# Substitutions in a minibinder against a limonene-1,2-epoxide hydrolase domain

An arginine stands beside a hydrophobic patch of proline, isoleucine and phenylalanine on this target, a limonene-1,2-epoxide hydrolase domain-containing protein from Actinomycetes. It is the only arginine in a site whose other charges come mainly from aspartates. Variants of a 92-residue minibinder were ranked against this surface. All structures were predicted, and every statement about binding was computed from them rather than measured.

Target sequence: MIIHPGAEPQNDAERAVVGFLDDWGPGGWPHMRDCYDRWMTDDVSWENTGSPATKGKHAAMDFLTTLHDTLDMEYCTAELLNIASRGNTVLTERIDRVHTADGSVAIEIPIMGTFVVEDGKIARYADYNADSPIRERFPRHHH

Starting binder: MKLFPKDSISYKILRKIVKAMKKYKPEELPELVEEVLKELTPEQKQKMKQDEGFPFIALEFLMYAVANGEINYDYWEVLDFLRELKRRVRAE

Backbone model:
């Protein structure tokens, strides 16, 4: 995991979020899947802009498995640009990298993410794309 | 909102997919995939094979087309299409 200067976690809630993000990989798909089991509460909500939200740890893991099977996602790595919190609510600015089985980066996704931490685990995980990956992949040129 | 160069190879693939999805219903998945395969050039198929990020870009583009009312598919129907298209292109 890459942590930018000034984005170091400063409290237990922020450390839980960083621990979760760091545990995504590298380690392969079983490790990525099991990361959700290790770090999420039983009743976690996982929300992503433009996709169905899930409720419950096993629903989140099933959705993650569907993404793995359909899109060849093996694991992710995070680059943390900024982190801030108020109580147990943690806000992050990230670049997430989706890796394939050979470790290649399939895509980079700029993310604004919000988390709620309960007893050192993720109870809410909501990712918002400020820009579509499509827009980042097809930048404006001399048109 | 203008997000793509209209002359990019990926944009052209995705516009062909949207065109086919306007013609075929989600229940007609085999016919839809055959139509798309017939319309794609060898260069476009090669792009899809080589670009590991393309499935993610396609998902986002197609869900944007759904949100704008261009096509009448749900999230799972789009994923089913992408999985089958990937399988068919890689089998060539």

The starting binder engaged the target mostly through two helices. On helix 4, F56 lay against target L71, V98 and I107, while binder I57, E60 and F61 covered the region of target P133, I134 and R137. Helix 5 ran from binder Y75 and W76, both against target P52 and F63, to binder K86 and R90, both paired with target D72. Each trial was made from, and compared with, the best design up to that point, called the parent.

## Trial 1: L3→Y/Y11→L/Y75→L

Of the three binder residues replaced, L3 had no steady partner, Y11 grazed target F138, and Y75 rested on target S51, P52 and F63. The combination was predicted to weaken binding. The model could not place the variant with confidence, so there were no new contacts to read. Loss of the ring at position 75 was a plausible cause, but the substitutions could not be separated.

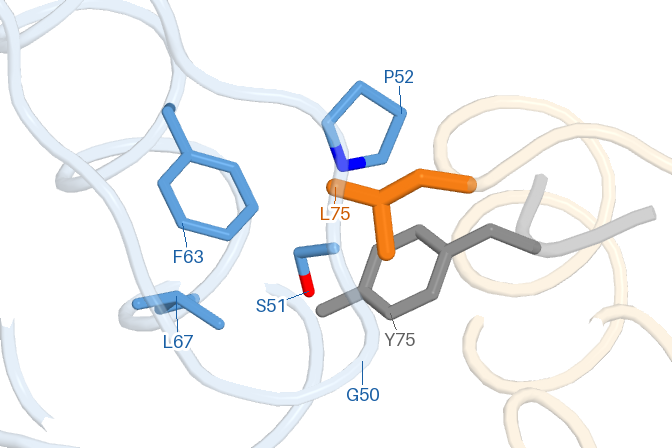
Binder Y75→L near target S51, P52 and F63, with the old side chain in gray, the new one in orange and target residues in blue. Here and below, any dashes link polar atoms that lie close in one sampled model; a bond that most other predictions lack is treated as absent in the text.

## Trial 2: S10→E

Binder S10, in helix 1, made no lasting contact with the target. With glutamate there, the design was less likely to bind, by the model. Its position on the target became uncertain, and the contacts offered no explanation.

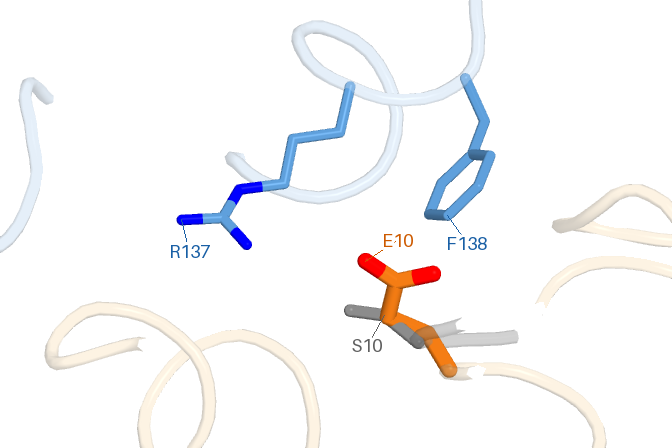
Binder S10→E, shown with target R137 and F138.

## Trial 3: K86→Y

On binder helix 5, K86 formed a salt bridge with target D72 and a hydrogen bond to the backbone of target T70. Tyrosine was predicted to be deleterious, and no reliable pose emerged. A neutral ring cannot supply the charge that pairs with an aspartate, which probably contributed to the loss.

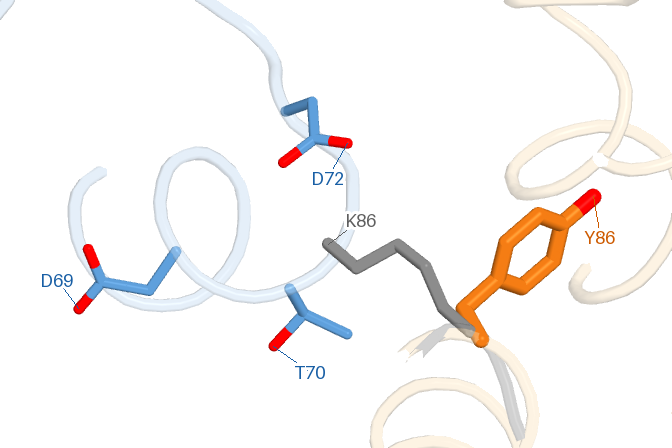
Binder K86→Y, with the variant laid onto the parent's pose beside target D69, T70 and D72.

## Trial 4: F4→L/G53→A/F61→Y

In the parent, binder F4 reached from the N-terminal loop to target I134 and F138. On helix 4, G53 brushed target A106 and I107, and binder F61 leaned on target I134. Changing all three was predicted to diminish binding. No dependable complex was modelled, leaving it unclear whether the altered packing around target I134 or the added methyl at binder position 53 was responsible.

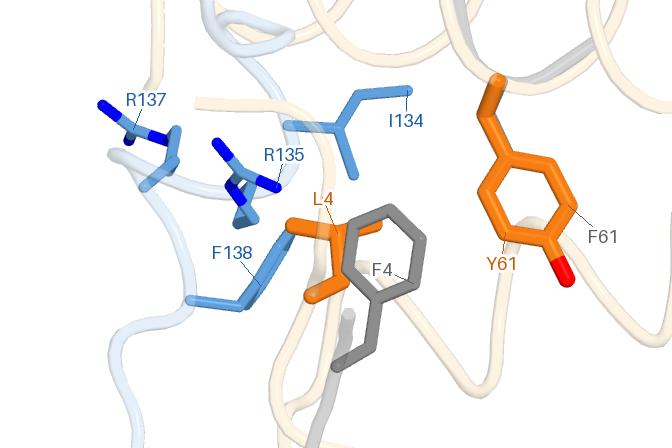
Binder F4→L and F61→Y, superimposed on the parent's pose near target I134, R137 and F138.

## Trial 5: M63→V

Binder M63, in helix 4, only skimmed target G50. The model made the valine variant less likely to bind and gave it no trustworthy placement. So faint a contact explained little, although a β-branched side chain is generally less comfortable in a helix than methionine.

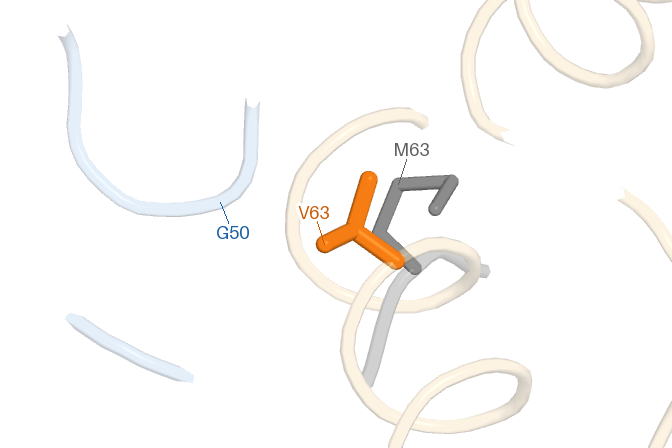
Binder M63→V beside target G50.

## Trial 6: E52→K

Binder E52 sat in the loop before helix 4, hydrogen bonding to target T100 and lying against T100 and A106, with the carboxylate of target D102 nearby. Lysine was predicted to strengthen binding greatly, and this variant replaced the starting design as the parent.

K52 kept the packing and formed a salt bridge with target D102, while binder K6 came to rest on target R137. The likely reason for the gain was that a repulsion had become an attraction, outweighing the lost hydrogen bond. Lysine's methylene chain could still cover the surface that glutamate had covered.

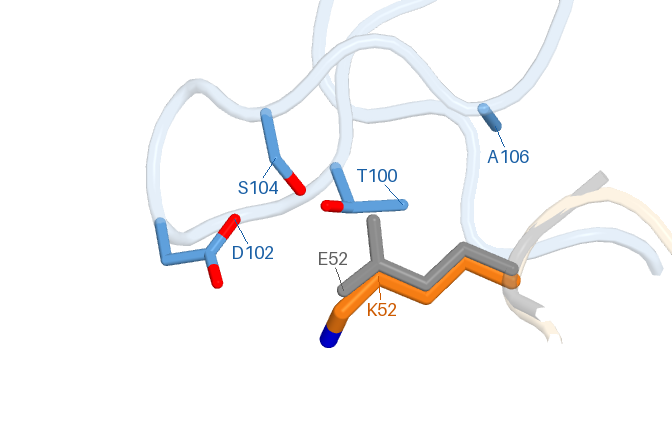
Binder E52→K among target T100, D102, S104 and A106.

## Trial 7: R90→Y

Near the end of helix 5, binder R90 made a salt bridge with target D72. Tyrosine was predicted to weaken binding sharply. It found no steady partner, and the binder shifted, bringing its W76 against target T66 and taking its K6 off target R137. The ion pair may have been holding this end of the helix in place.

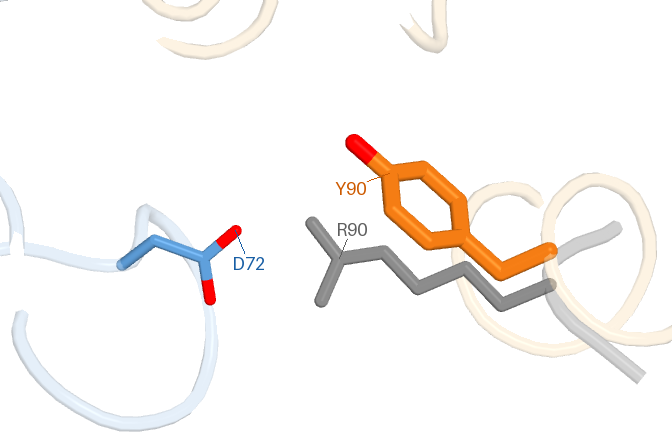
Binder R90→Y and target D72.

## Trial 8: R90→L

The same binder arginine, the partner of target D72, was exchanged for leucine. By the model, this design was far less likely to bind. L90 made no stable contact, the pose moved, and binder K6 again left target R137. Leucine suits a helix well, so the missing charge and reach were likelier causes than damage to the helix.

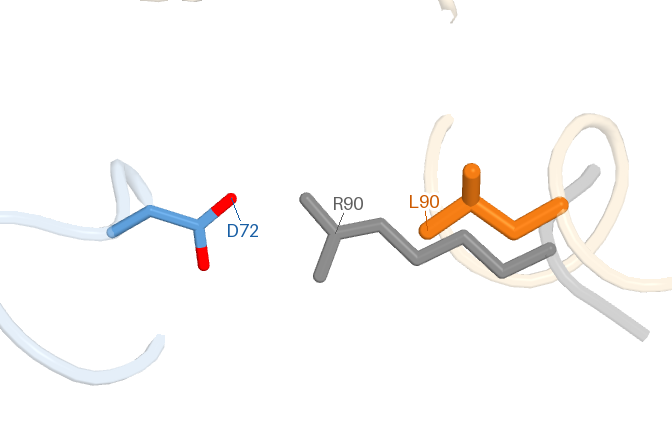
Binder R90→L, drawn with target D72.

## Trial 9: Y75→N

Toward the other end of helix 5, the ring of binder Y75 covered target S51, P52 and F63. Asparagine was predicted to be strongly deleterious.

N75 made a hydrogen bond to the backbone of target G50 but reproduced none of the ring's packing. As the binder moved, its L79 met target F63 and T66 and its M1 met target D131, while its K52 lost packing with target T100 and its K6 with target R137. A small amide apparently could not replace a broad aromatic face against proline and phenylalanine.

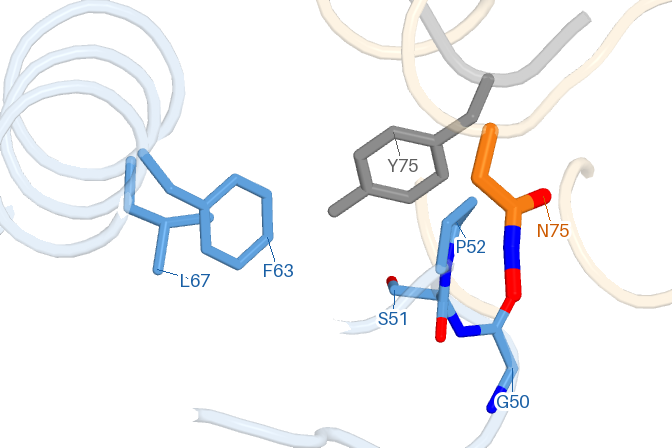
Binder Y75→N near target G50, S51, P52 and F63.

## Trial 10: R90→W

Tryptophan took the place of binder R90 opposite target D72. The substitution was predicted to diminish binding greatly. The indole settled on nothing, the pose changed, and binder K6 parted from target R137. Bulk seemed to be of little use where the available partner was a carboxylate.

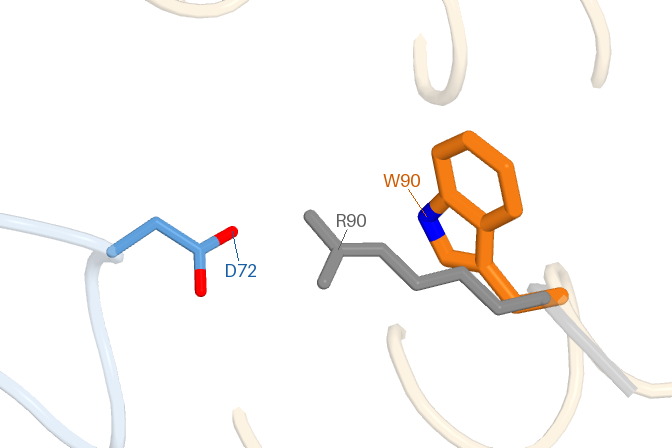
Binder R90→W shown with target D72.

## Trial 11: R90→H

Here the binder arginine that paired with target D72 became histidine, a polar residue able to carry a proton. Binding was predicted to be much weaker, and H90 had no steady contact.

In the shifted complex, binder G53 made a backbone hydrogen bond with target A106, and binder Y64 and W76 met target P133 and T66, respectively. Binder K6, P55 and K86 each lost a contact. Histidine is short and mostly uncharged at neutral pH, so it probably lacked what the other replacements had lacked.

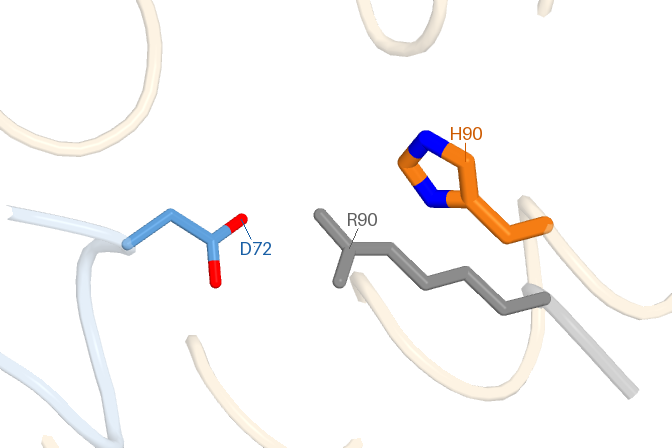
Binder R90→H alongside target D72.

## Trial 12: L59→F

Binder L59, in helix 4, made only glancing contact with target L71. Phenylalanine left the design much less likely to bind, by the model. The ring merely grazed target S51 and L71. Binder W76 lost target P52 and, along with binder L79, came against target T66. The larger side chain may have disturbed its neighbours' packing, though these modest changes hardly explained so large a drop.

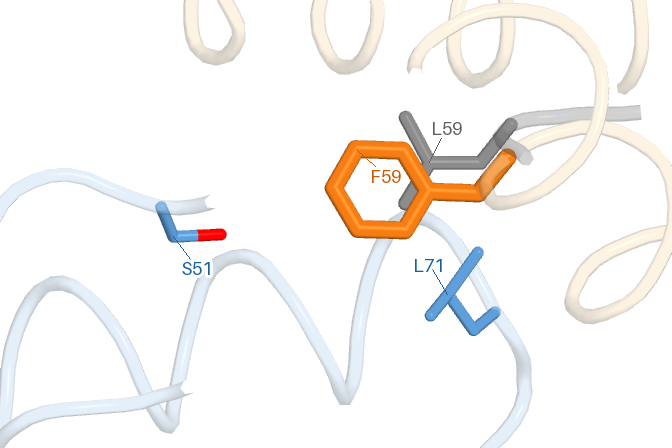
Binder L59→F with target S51 and L71.

## Trial 13: G53→Q

At the start of helix 4, binder G53 lay just within reach of target A106 and I107. Glutamine was predicted to boost binding, and the variant became the parent, now carrying E52→K/G53→Q.

Q53 packed against target I107 and made hydrogen bonds to target R137 and the backbone of A106. Binder L59 and L79 settled onto target L71 and T66, respectively, although binder K6 left target R137 and binder K86 lost its bond to the target T70 backbone. Glutamine probably filled space that glycine had left empty, with an amide able to link the target's strand and its arginine.

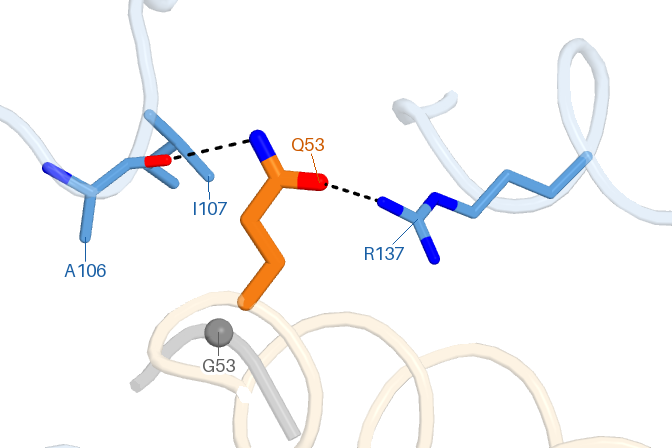
Binder G53→Q near target A106, I107 and R137.

## Trial 14: F4→L

In this parent, binder F4 rested on target F138. Leucine was predicted to be neutral and was not carried forward. L4 had no persistent contact, but the pose shifted and binder Y64 reached target R135. Either the ring had contributed little, or the new packing made up for it.

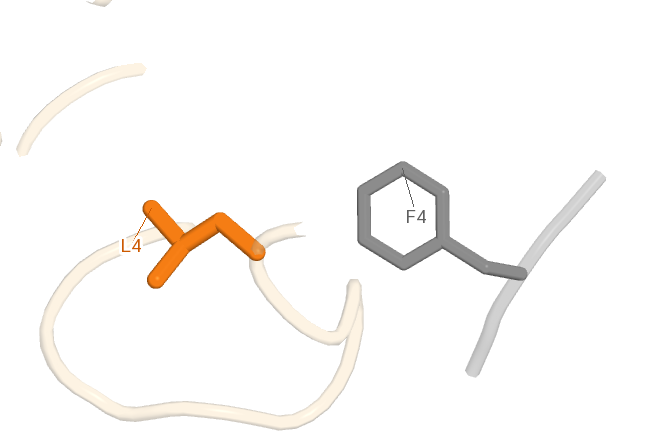
Binder F4→L, with the parent laid onto the new pose and no target residue close enough to draw.

## Trial 15: F4→V/I57→F/Y75→Q

Before these substitutions, binder F4 touched target F138, binder I57 touched target R137, and binder Y75 spread over target G50, S51, P52 and F63. Together they were predicted to weaken binding severely.

V4 lay against target R137, and F57 against target I134 and R137. Q75 held only target S51, through packing and a hydrogen bond. Among other changes, binder E60 gained a salt bridge with target R135 and binder L59 came off target L71. The result echoed Y75→N and suggested that the lost ring was costly, although the other two substitutions may have shared the blame.

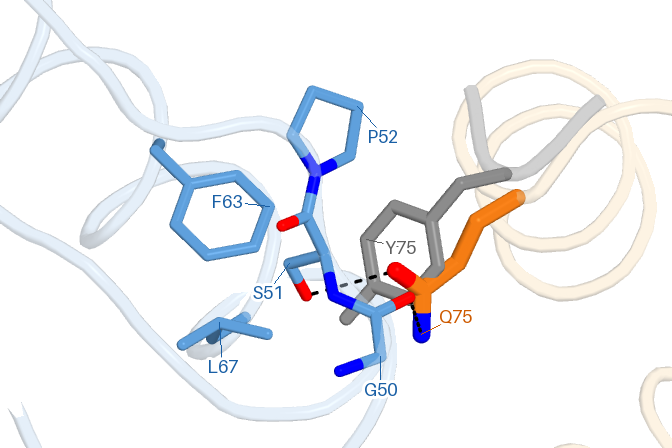
Binder Y75→Q beside target G50, S51, P52 and F63.

## Trial 16: S10→E

Binder S10 still had no steady partner when glutamate was tried in the parent containing K52 and Q53. Predicted binding was essentially unchanged, and the parent was retained. E10 did not engage the target either, though binder K52 gained a hydrogen bond to target T100. The same substitution had been unfavorable in the starting design, so its effect appeared to depend on the surrounding sequence.

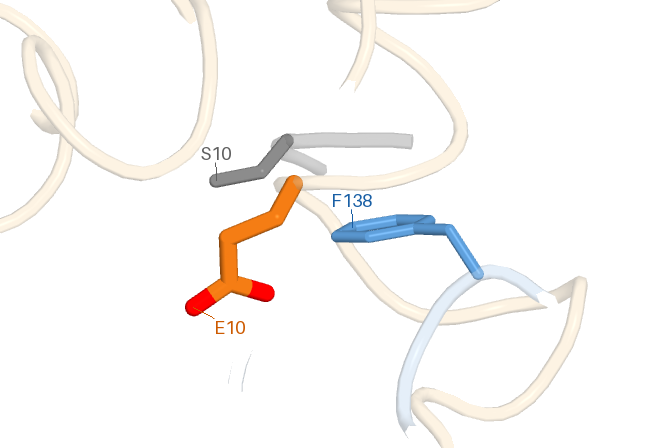
Binder S10→E with target F138.

## Trial 17: M1→H/L59→V/R90→Y

Binder M1 had no regular contact, while binder L59 lay on target L71 and binder R90 paired with target D72. The triple substitution was predicted to be deleterious.

H1 lay against target E136, with a backbone hydrogen bond, and binder R83 gained a salt bridge to target D69. However, V59 scarcely reached target L71, and Y90 only brushed target D72. The loss fitted the earlier results at position 90, but this trial did not isolate the cause.

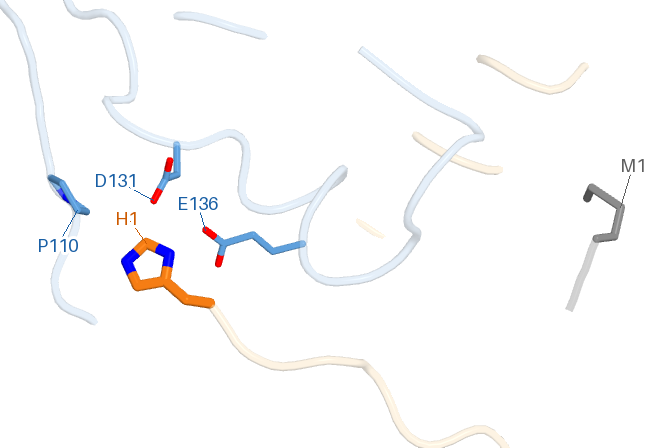
Binder M1→H near target P110, D131 and E136, with the parent laid onto the new pose.

## Trial 18: F4→L/S10→E/F61→Y

In the parent, binder F4 contacted target F138, binder S10 had no partner, and binder F61 contacted target I134. This combination was predicted to be beneficial, and all three substitutions were kept.

L4 packed against target I134 and F138, and its backbone made a hydrogen bond to target H141. E10 formed a salt bridge with target R137 and lay against F138, while Y61 stayed on target I134. Binder P5 gained target F138 and H141, binder F56 gained target P133, and binder L59 lost its packing on target L71.

F4→L and S10→E had each been neutral in this same parent, and F61→Y was never tried alone. The substitutions may have cooperated to seat the binder's N-terminal segment, but an effect of the tyrosine by itself could not be excluded.

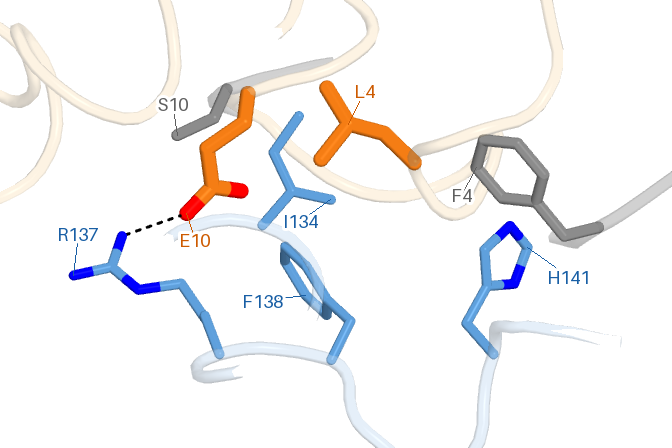
Binder F4→L and S10→E near target I134, R137, F138 and H141, with the parent laid onto the new pose.

## The design as a whole

The best design of the series carried F4→L/S10→E/E52→K/G53→Q/F61→Y. Its interface was modelled with confidence, and it was predicted to be far more likely to bind than the start.

Final binder: MKLLPKDSIEYKILRKIVKAMKKYKPEELPELVEEVLKELTPEQKQKMKQDKQFPFIALEYLMYAVANGEINYDYWEVLDFLRELKRRVRAE

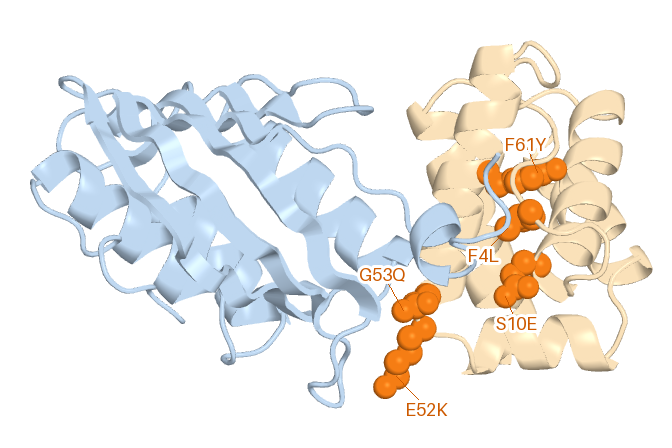
The whole final complex, with the target in pale blue, the binder in pale orange and side chains that differ from the start as orange spheres.

## What the predictions favored

The predictions favored a hydrophobic centre with complementary charges around it. In that centre, binder F56 lay on target L71, V98, I107 and P133, and binder Y75 and W76 covered target P52 and F63. Every variant lacking the ring at position 75 fared worse. F56 and W76 were never varied, so their importance was inferred from contacts alone.

The target's aspartates called for long, positive side chains: lysine at binder position 52 for target D102, and lysine at 86 and arginine at 90 for target D72. Target R137 was best served by polar partners, namely a glutamine at binder position 53 that also reached the target A106 backbone, and acidic side chains at binder positions 10 and 51. The glutamate at 10 was favored only together with binder L4 and Y61, which covered the patch around target I134 and F138.

The models argued against an acid facing target D102, neutral replacements opposite target D72, and small polar residues at binder position 75. They also disfavored phenylalanine at binder position 59 and valine at 63, even though the original side chains there had hardly touched the target.